Fitting a small binder to a Crinkler effector domain

A surface that mixes oily side chains with charged ones asks two things of a binder. It must cover the hydrophobic patches closely, and it must offer partners to any polar groups that it takes away from water. The N-terminal domain of a Crinkler effector protein from Rhizophagus irregularis presents such a site, with leucine, isoleucine, methionine and tyrosine lying among lysines, serines and acidic residues.

Target sequence: MDDEIMDDEIILNCIVKESPGTIFQVSINKKKSIYKLKKEIKKELSDAFQNIDPIGIKLWSVQLRQNDSRLTQLRNYSASEVDNLGKEAQYSTFEVGEYFNTNVRDNIHVIVQGRRISLQQLMNSE

Starting binder, 91 residues: SSEAKREILNLFKAVKSERVIMFMLRLLAEIYPSLAKALARATKSGDFDNFDIDKYDLKGYNLDDFEDFDDSYSEEDKRTLRGFVRALKNV

The structures and binding effects described here are computed rather than measured, and they could be mistaken.

At the start, the binder's second helix lies against target I55 and the stretch from I117 to L122, and also reaches target Y91 and S92. Its third helix meets the region around target M123, while a binder loop runs past target S33, Y35, K39 and K42. Each step edits the template, meaning the best design so far, and is compared with it.

The first step is F66→Y, and the binder carrying it is predicted to underperform the template. In the binder's loop, F66 nestles against target Y35, I55, S92 and T93. Tyrosine adds only a hydroxyl, yet the model no longer places the binder with confidence. The hydroxyl may lack room or a partner, though there are no reliable new contacts to confirm this.

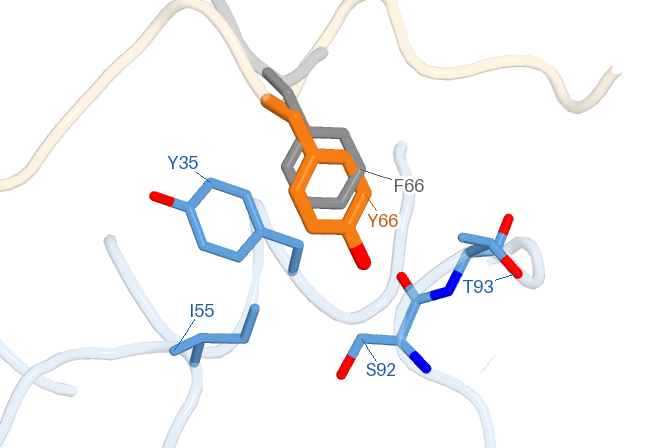
F66→Y near target Y35, I55, S92 and T93, with the old side chain gray, the new one orange and target residues blue. These views use one predicted model apiece and draw its polar contacts as dashes; some don't hold up in repeat predictions, and the text doesn't count them.

In the same loop, D68→V reduces predicted binding. Binder D68 forms a salt bridge with target K39 and a backbone hydrogen bond to target Y35. Valine has no charge to offer the lysine, and its branched shape may also bend the loop differently. The modelled complex is too uncertain to separate these possibilities.

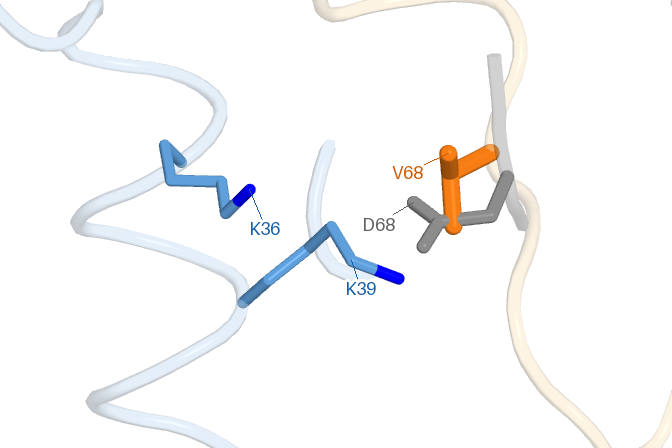
D68→V beside target K36 and K39.

Next, R41→M probably leaves the binder holding the target about as tightly as before. This third-helix arginine rests against target M123, and methionine does the same, while binder F23 gains contact with target Y35. Both side chains offer a flexible nonpolar stretch, so the charge seems dispensable here. A tie does not replace the template.

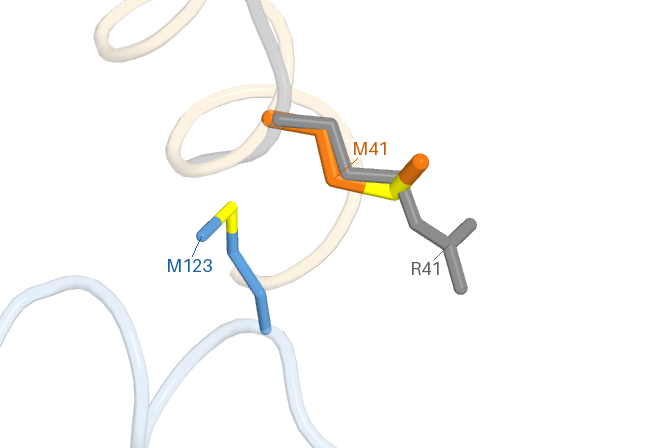
R41→M beside target M123.

With the template as the baseline, T43→V keeps predicted affinity about level. Threonine and valine are similar in shape, and from the binder's third helix either one only grazes target L119. Elsewhere, binder R41 gains a hydrogen bond to the backbone of target M123, while a few contacts lapse, including binder M22 with target L122. The template stays.

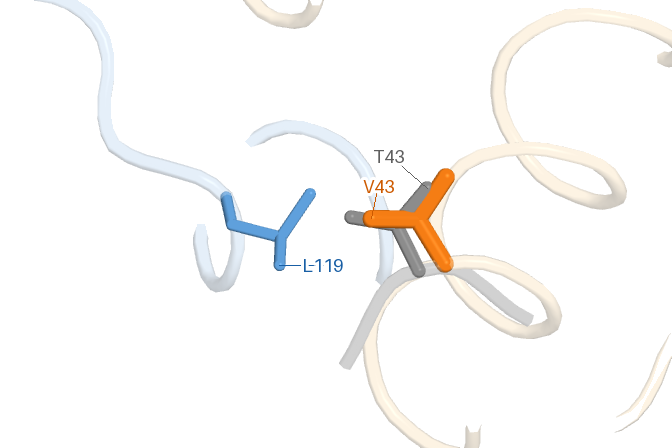
T43→V near target L119.

If D68→Q is applied, binding is expected to go down. Glutamine is polar and can form hydrogen bonds, but it is longer than aspartate and cannot make the salt bridge to target K39. As with valine, no dependable binding arrangement emerges. Polarity alone appears insufficient at this position in the binder's loop.

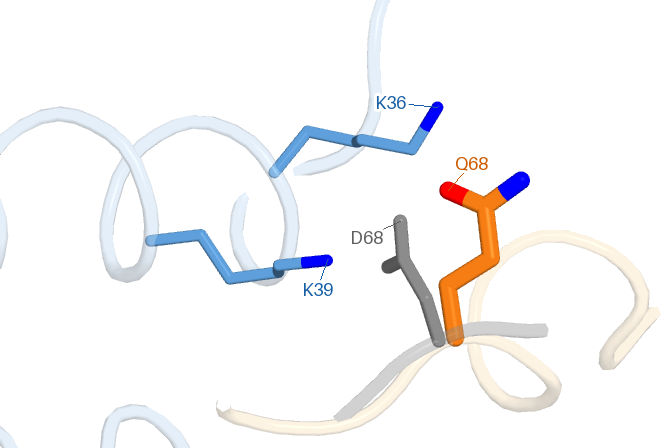
D68→Q beside target K36 and K39.

The binder carrying both A40→L and D68→Y is predicted to bind less well than the template. Binder A40, in the third helix, lies at the fringe of target L119, L122 and M123, where leucine might either fill space or crowd it. Tyrosine again removes the loop's charge opposite target K39. The binder's placement becomes uncertain, and although this fits the earlier changes to D68, neither edit can be singled out.

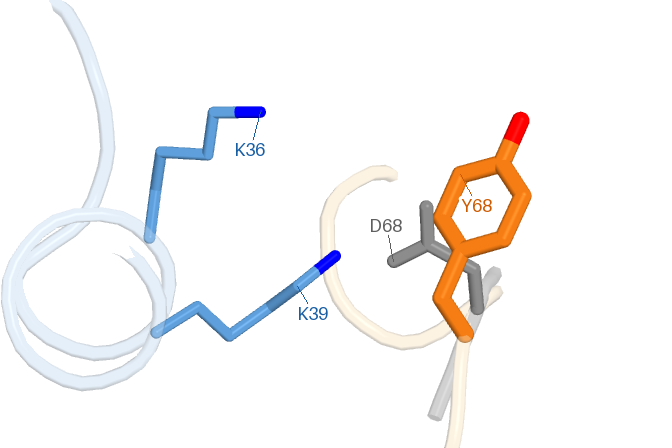
D68→Y beside target K36 and K39.

Also in the third helix, K37→R does not appreciably alter predicted binding. The lysine touches target M123 and E126 and hydrogen-bonds to the E126 backbone. Arginine keeps the M123 contact and bonds to the backbone of target S125 instead. Binder A40 settles closer to the target, but binder K44 loses its hydrogen bond to target Q120. These exchanges seem to balance, and the edit is not kept.

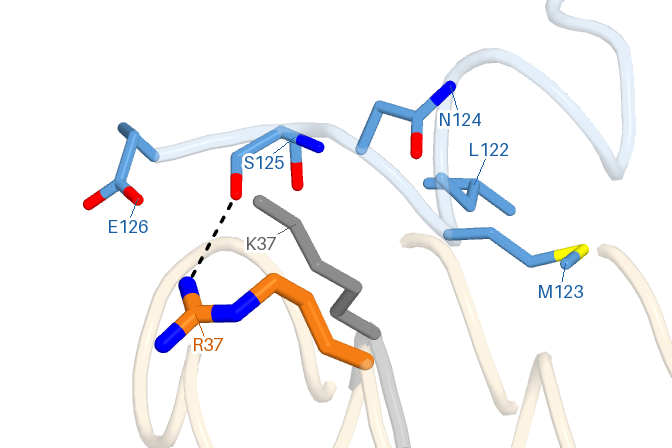
K37→R beside target residues L122 through E126.

In the second helix, R26→G probably leaves binding about as tight as it was. The arginine lies across target I55, G56 and I117, whereas glycine hardly reaches the isoleucines. Binder M22 now meets target I117 and binder F23 meets target Y35, though some other contacts fade. The template is unchanged, but losing a whole side chain at no net cost suggests that arginine contributes little overall.

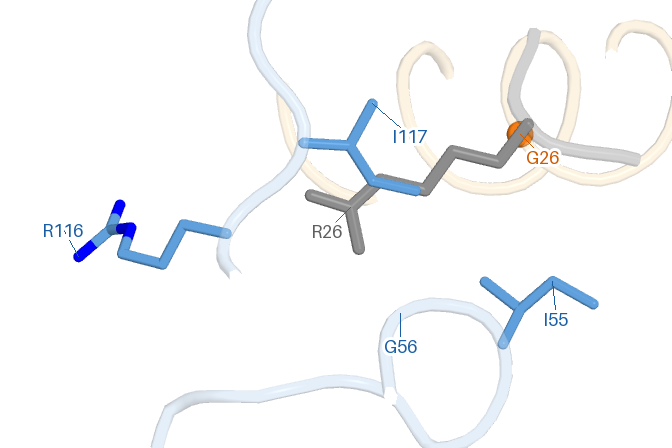
R26→G near target I55, G56, R116 and I117.

Measured against the template in the model, R26→A raises predicted affinity. Alanine's methyl group sits against target I55, and binder M22 and F23 gain the same contacts as they do with glycine. Both small residues remove a bulky charge from a hydrophobic patch near target R116. Alanine's advantage plausibly comes from also keeping the I55 contact and supporting a helix, which glycine does poorly. This design becomes the template.

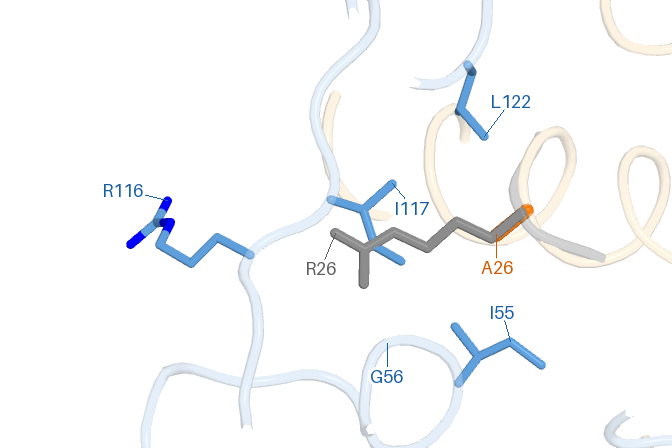
R26→A near target I55, G56, R116, I117 and L122.

If M22→Y and A29→K are applied together, binding is expected to go up. Both lie in the second helix. Where methionine meets target I117, S118 and L119, the tyrosine ring spans target I55, L119 and L122. Where alanine only brushes target L122, lysine lays its carbon chain against it and hydrogen-bonds to target S125. Binder E18 and I21 also come against target L119, while binder K37 and R41 let go of target M123. The gain belongs to the pair, and both edits enter the template.

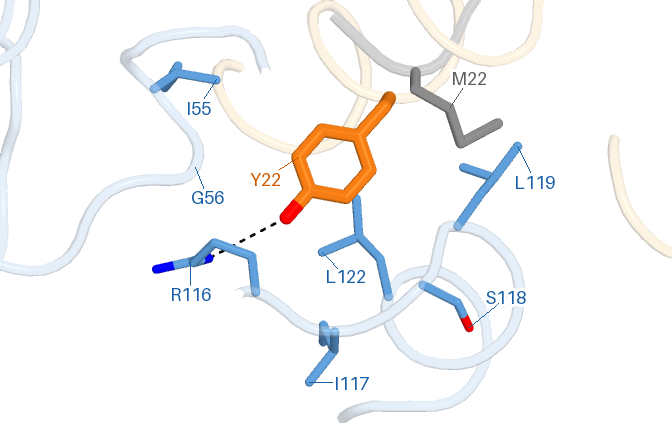
M22→Y among target I55, G56, R116, I117, S118, L119 and L122.

The binder carrying L25→I is predicted to outperform this new template. In the template, the second-helix leucine contacts target M123, and isoleucine turns to target L122 instead, joining binder Y22 and K29 there. The two residues have the same size and differ in where they branch, so the benefit is probably one of shape. The edit is carried forward.

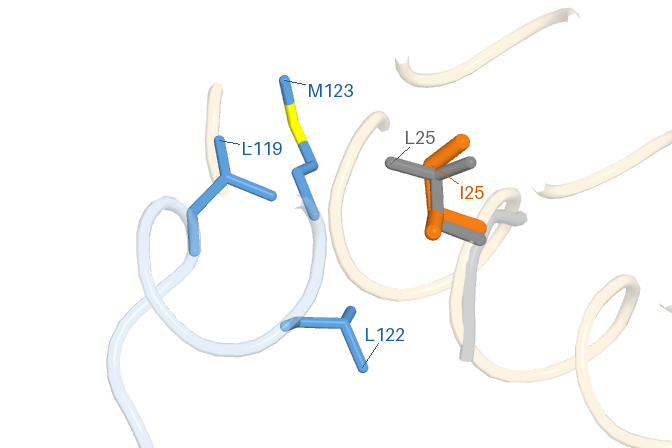
L25→I near target L119, L122 and M123.

Earlier in that helix, E18→V sharply reduces predicted binding. Glutamate and valine both touch target L119, so the local contact does not explain the size of the drop. Farther away, binder D65 loses a backbone hydrogen bond to target K39 and binder D68 pairs with that lysine. Valine's weaker helix preference or the lost charge may matter. A hydrophobic neighbor does not always call for a hydrophobic edit.

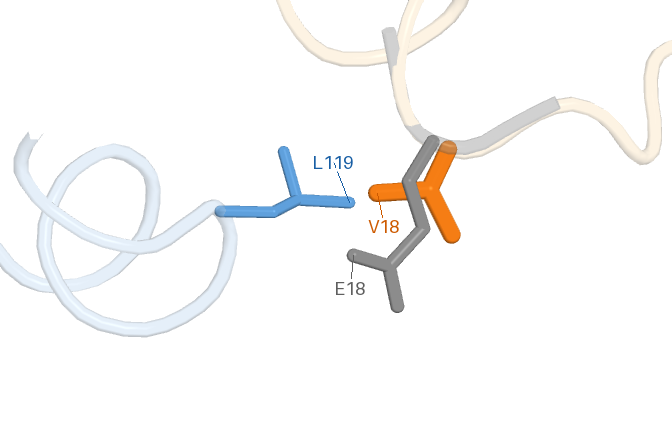
E18→V beside target L119.

Together, Y22→E and L27→V probably leave the binder holding the target far less tightly. In the template, Y22 reaches target I55, R116, L119 and L122. Glutamate touches target S118 and L119 and hydrogen-bonds to the L119 backbone, but gives up the rest of that coverage, and binder E18 slips off target L119. At binder position 27, valine still meets target I55 as leucine does. Trading a ring for a charge on a hydrophobic patch is the likelier cause, though the edits are not tested apart.

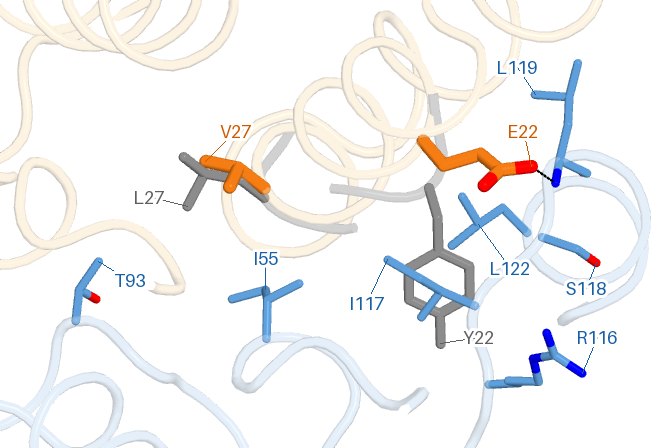
Y22→E and L27→V near target I55, T93, R116, I117, S118, L119 and L122.

Relative to the template, F66→L lowers predicted affinity. The loop phenylalanine at this stage contacts target Y35, S92 and T93, and leucine retains only Y35. Binder L27 also loses touch with target I55, and new contacts from binder D68 do not make up the difference. Leucine is hydrophobic too, but seems too small to cover the same surface.

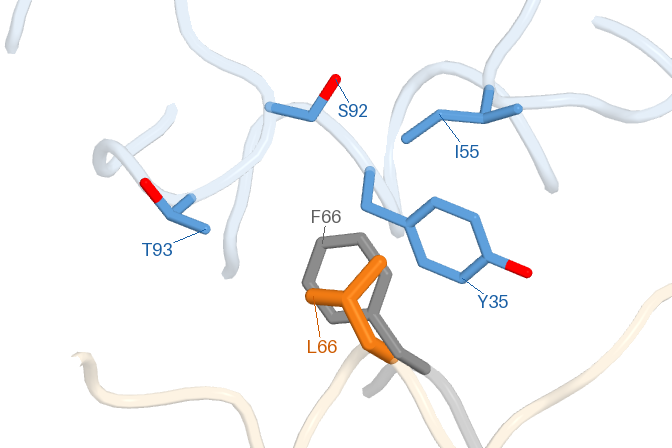
F66→L near target Y35, I55, S92 and T93.

If F66→M is applied instead, binding is expected to fall. Flexible methionine reaches target Y35 and T93 but misses S92. Taken with leucine and the earlier tyrosine, this suggests that the spot suits a flat, wholly nonpolar ring. The template keeps phenylalanine.

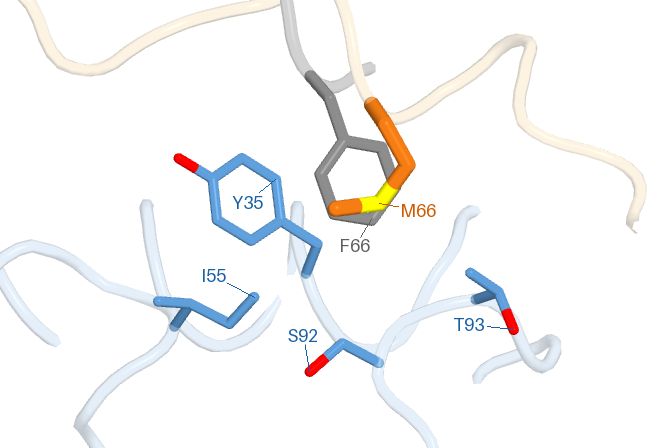
F66→M near target Y35, I55, S92 and T93.

The binder carrying K29→L is predicted to fall short of the template. Leucine preserves the contact with target L122 but cannot hydrogen-bond to target S125. Lysine thus appears useful for both its nonpolar stem and its charged tip, which may also suit the nearby target E126. Binder D68 gains salt bridges to target K36 and K39, a reminder that added contacts need not mean a better design.

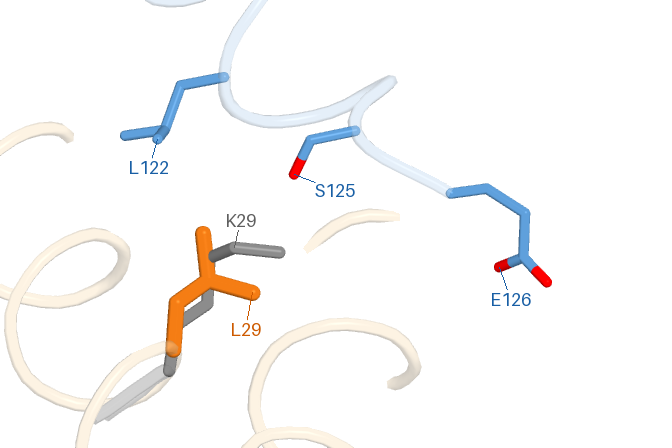
K29→L near target L122, S125 and E126.

One position along, E30→S greatly reduces predicted binding. The glutamate reaches from the second helix to lie against target Y91 and S92, hydrogen-bonding to both the side chain and the backbone of S92. Serine only skims the target loop from Q90 to T93, and binder L27 loses its contact with target I55. Serine is polar but apparently too short to replace what looks like an anchor.

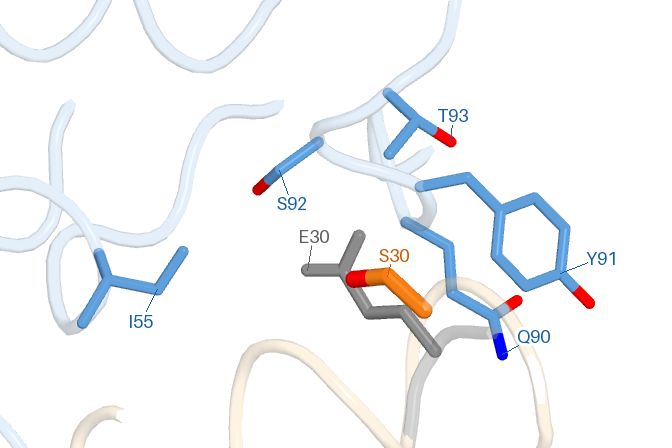
E30→S near target I55, Q90, Y91, S92 and T93.

Combining T43→V with F69→Y probably leaves the binder attached less tightly. Binder position 43 now rests against target M123 with either residue. In the binder's loop, F69 lightly touches target Y35 and D53, and tyrosine instead just brushes target K39, while binder D65 loses its backbone bond to that lysine. The earlier tie for T43→V casts suspicion on the tyrosine, but it came from a different template, and these contacts do not settle the cause.

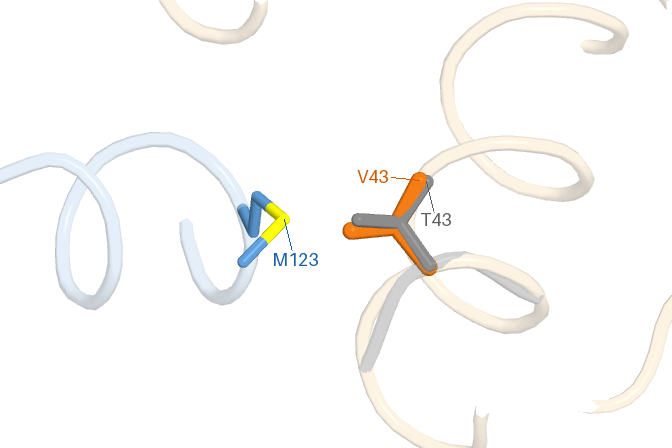
T43→V beside target M123.

The best design overall carries R26→A, M22→Y, A29→K and L25→I, all in the second helix. It is predicted to bind far better than the starting design, with a confidently modelled interface.

Final sequence: SSEAKREILNLFKAVKSERVIYFMIALLKEIYPSLAKALARATKSGDFDNFDIDKYDLKGYNLDDFEDFDDSYSEEDKRTLRGFVRALKNV

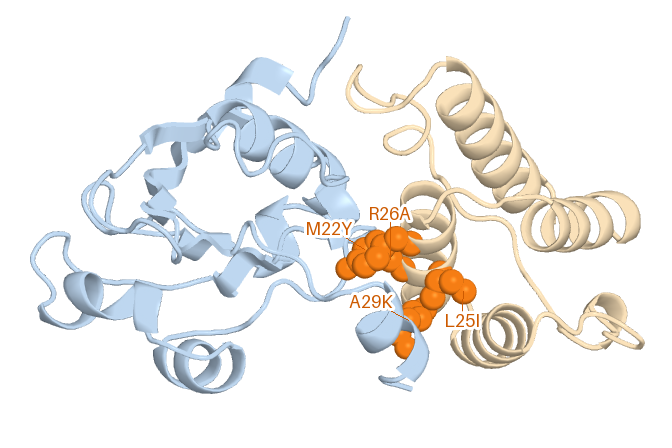
The whole final complex, with the target pale blue, the binder pale orange and the side chains that differ from the start as orange spheres.

The predictions favor a binder whose second helix closely covers target I55, L119 and L122. That means a broad aromatic residue at binder position 22, isoleucine at 25 and a small, helix-friendly alanine at 26, with F23 and L27 adding to the cover over target I55. At the edges they favor long polar side chains, with binder K29 reaching target S125 and binder E30 bonding to target S92. Binder E18 is also worth keeping, for reasons the contacts leave open.

In the binder's loop, the predictions favor phenylalanine at 66 against target Y35, S92 and T93, and aspartate at 68, although its salt bridge to target K39 is absent from the final model. Binder positions 37 and 41, in the third helix, appear more forgiving. The changes to avoid are shortening E30, putting valine at 18, replacing the ring at 66, removing the charge at 29 or 68 and, probably, placing an acid at 22. Extra hydrophobicity alone is not enough, since the modelled gains come with side chains whose size and shape suit their particular patch of the target.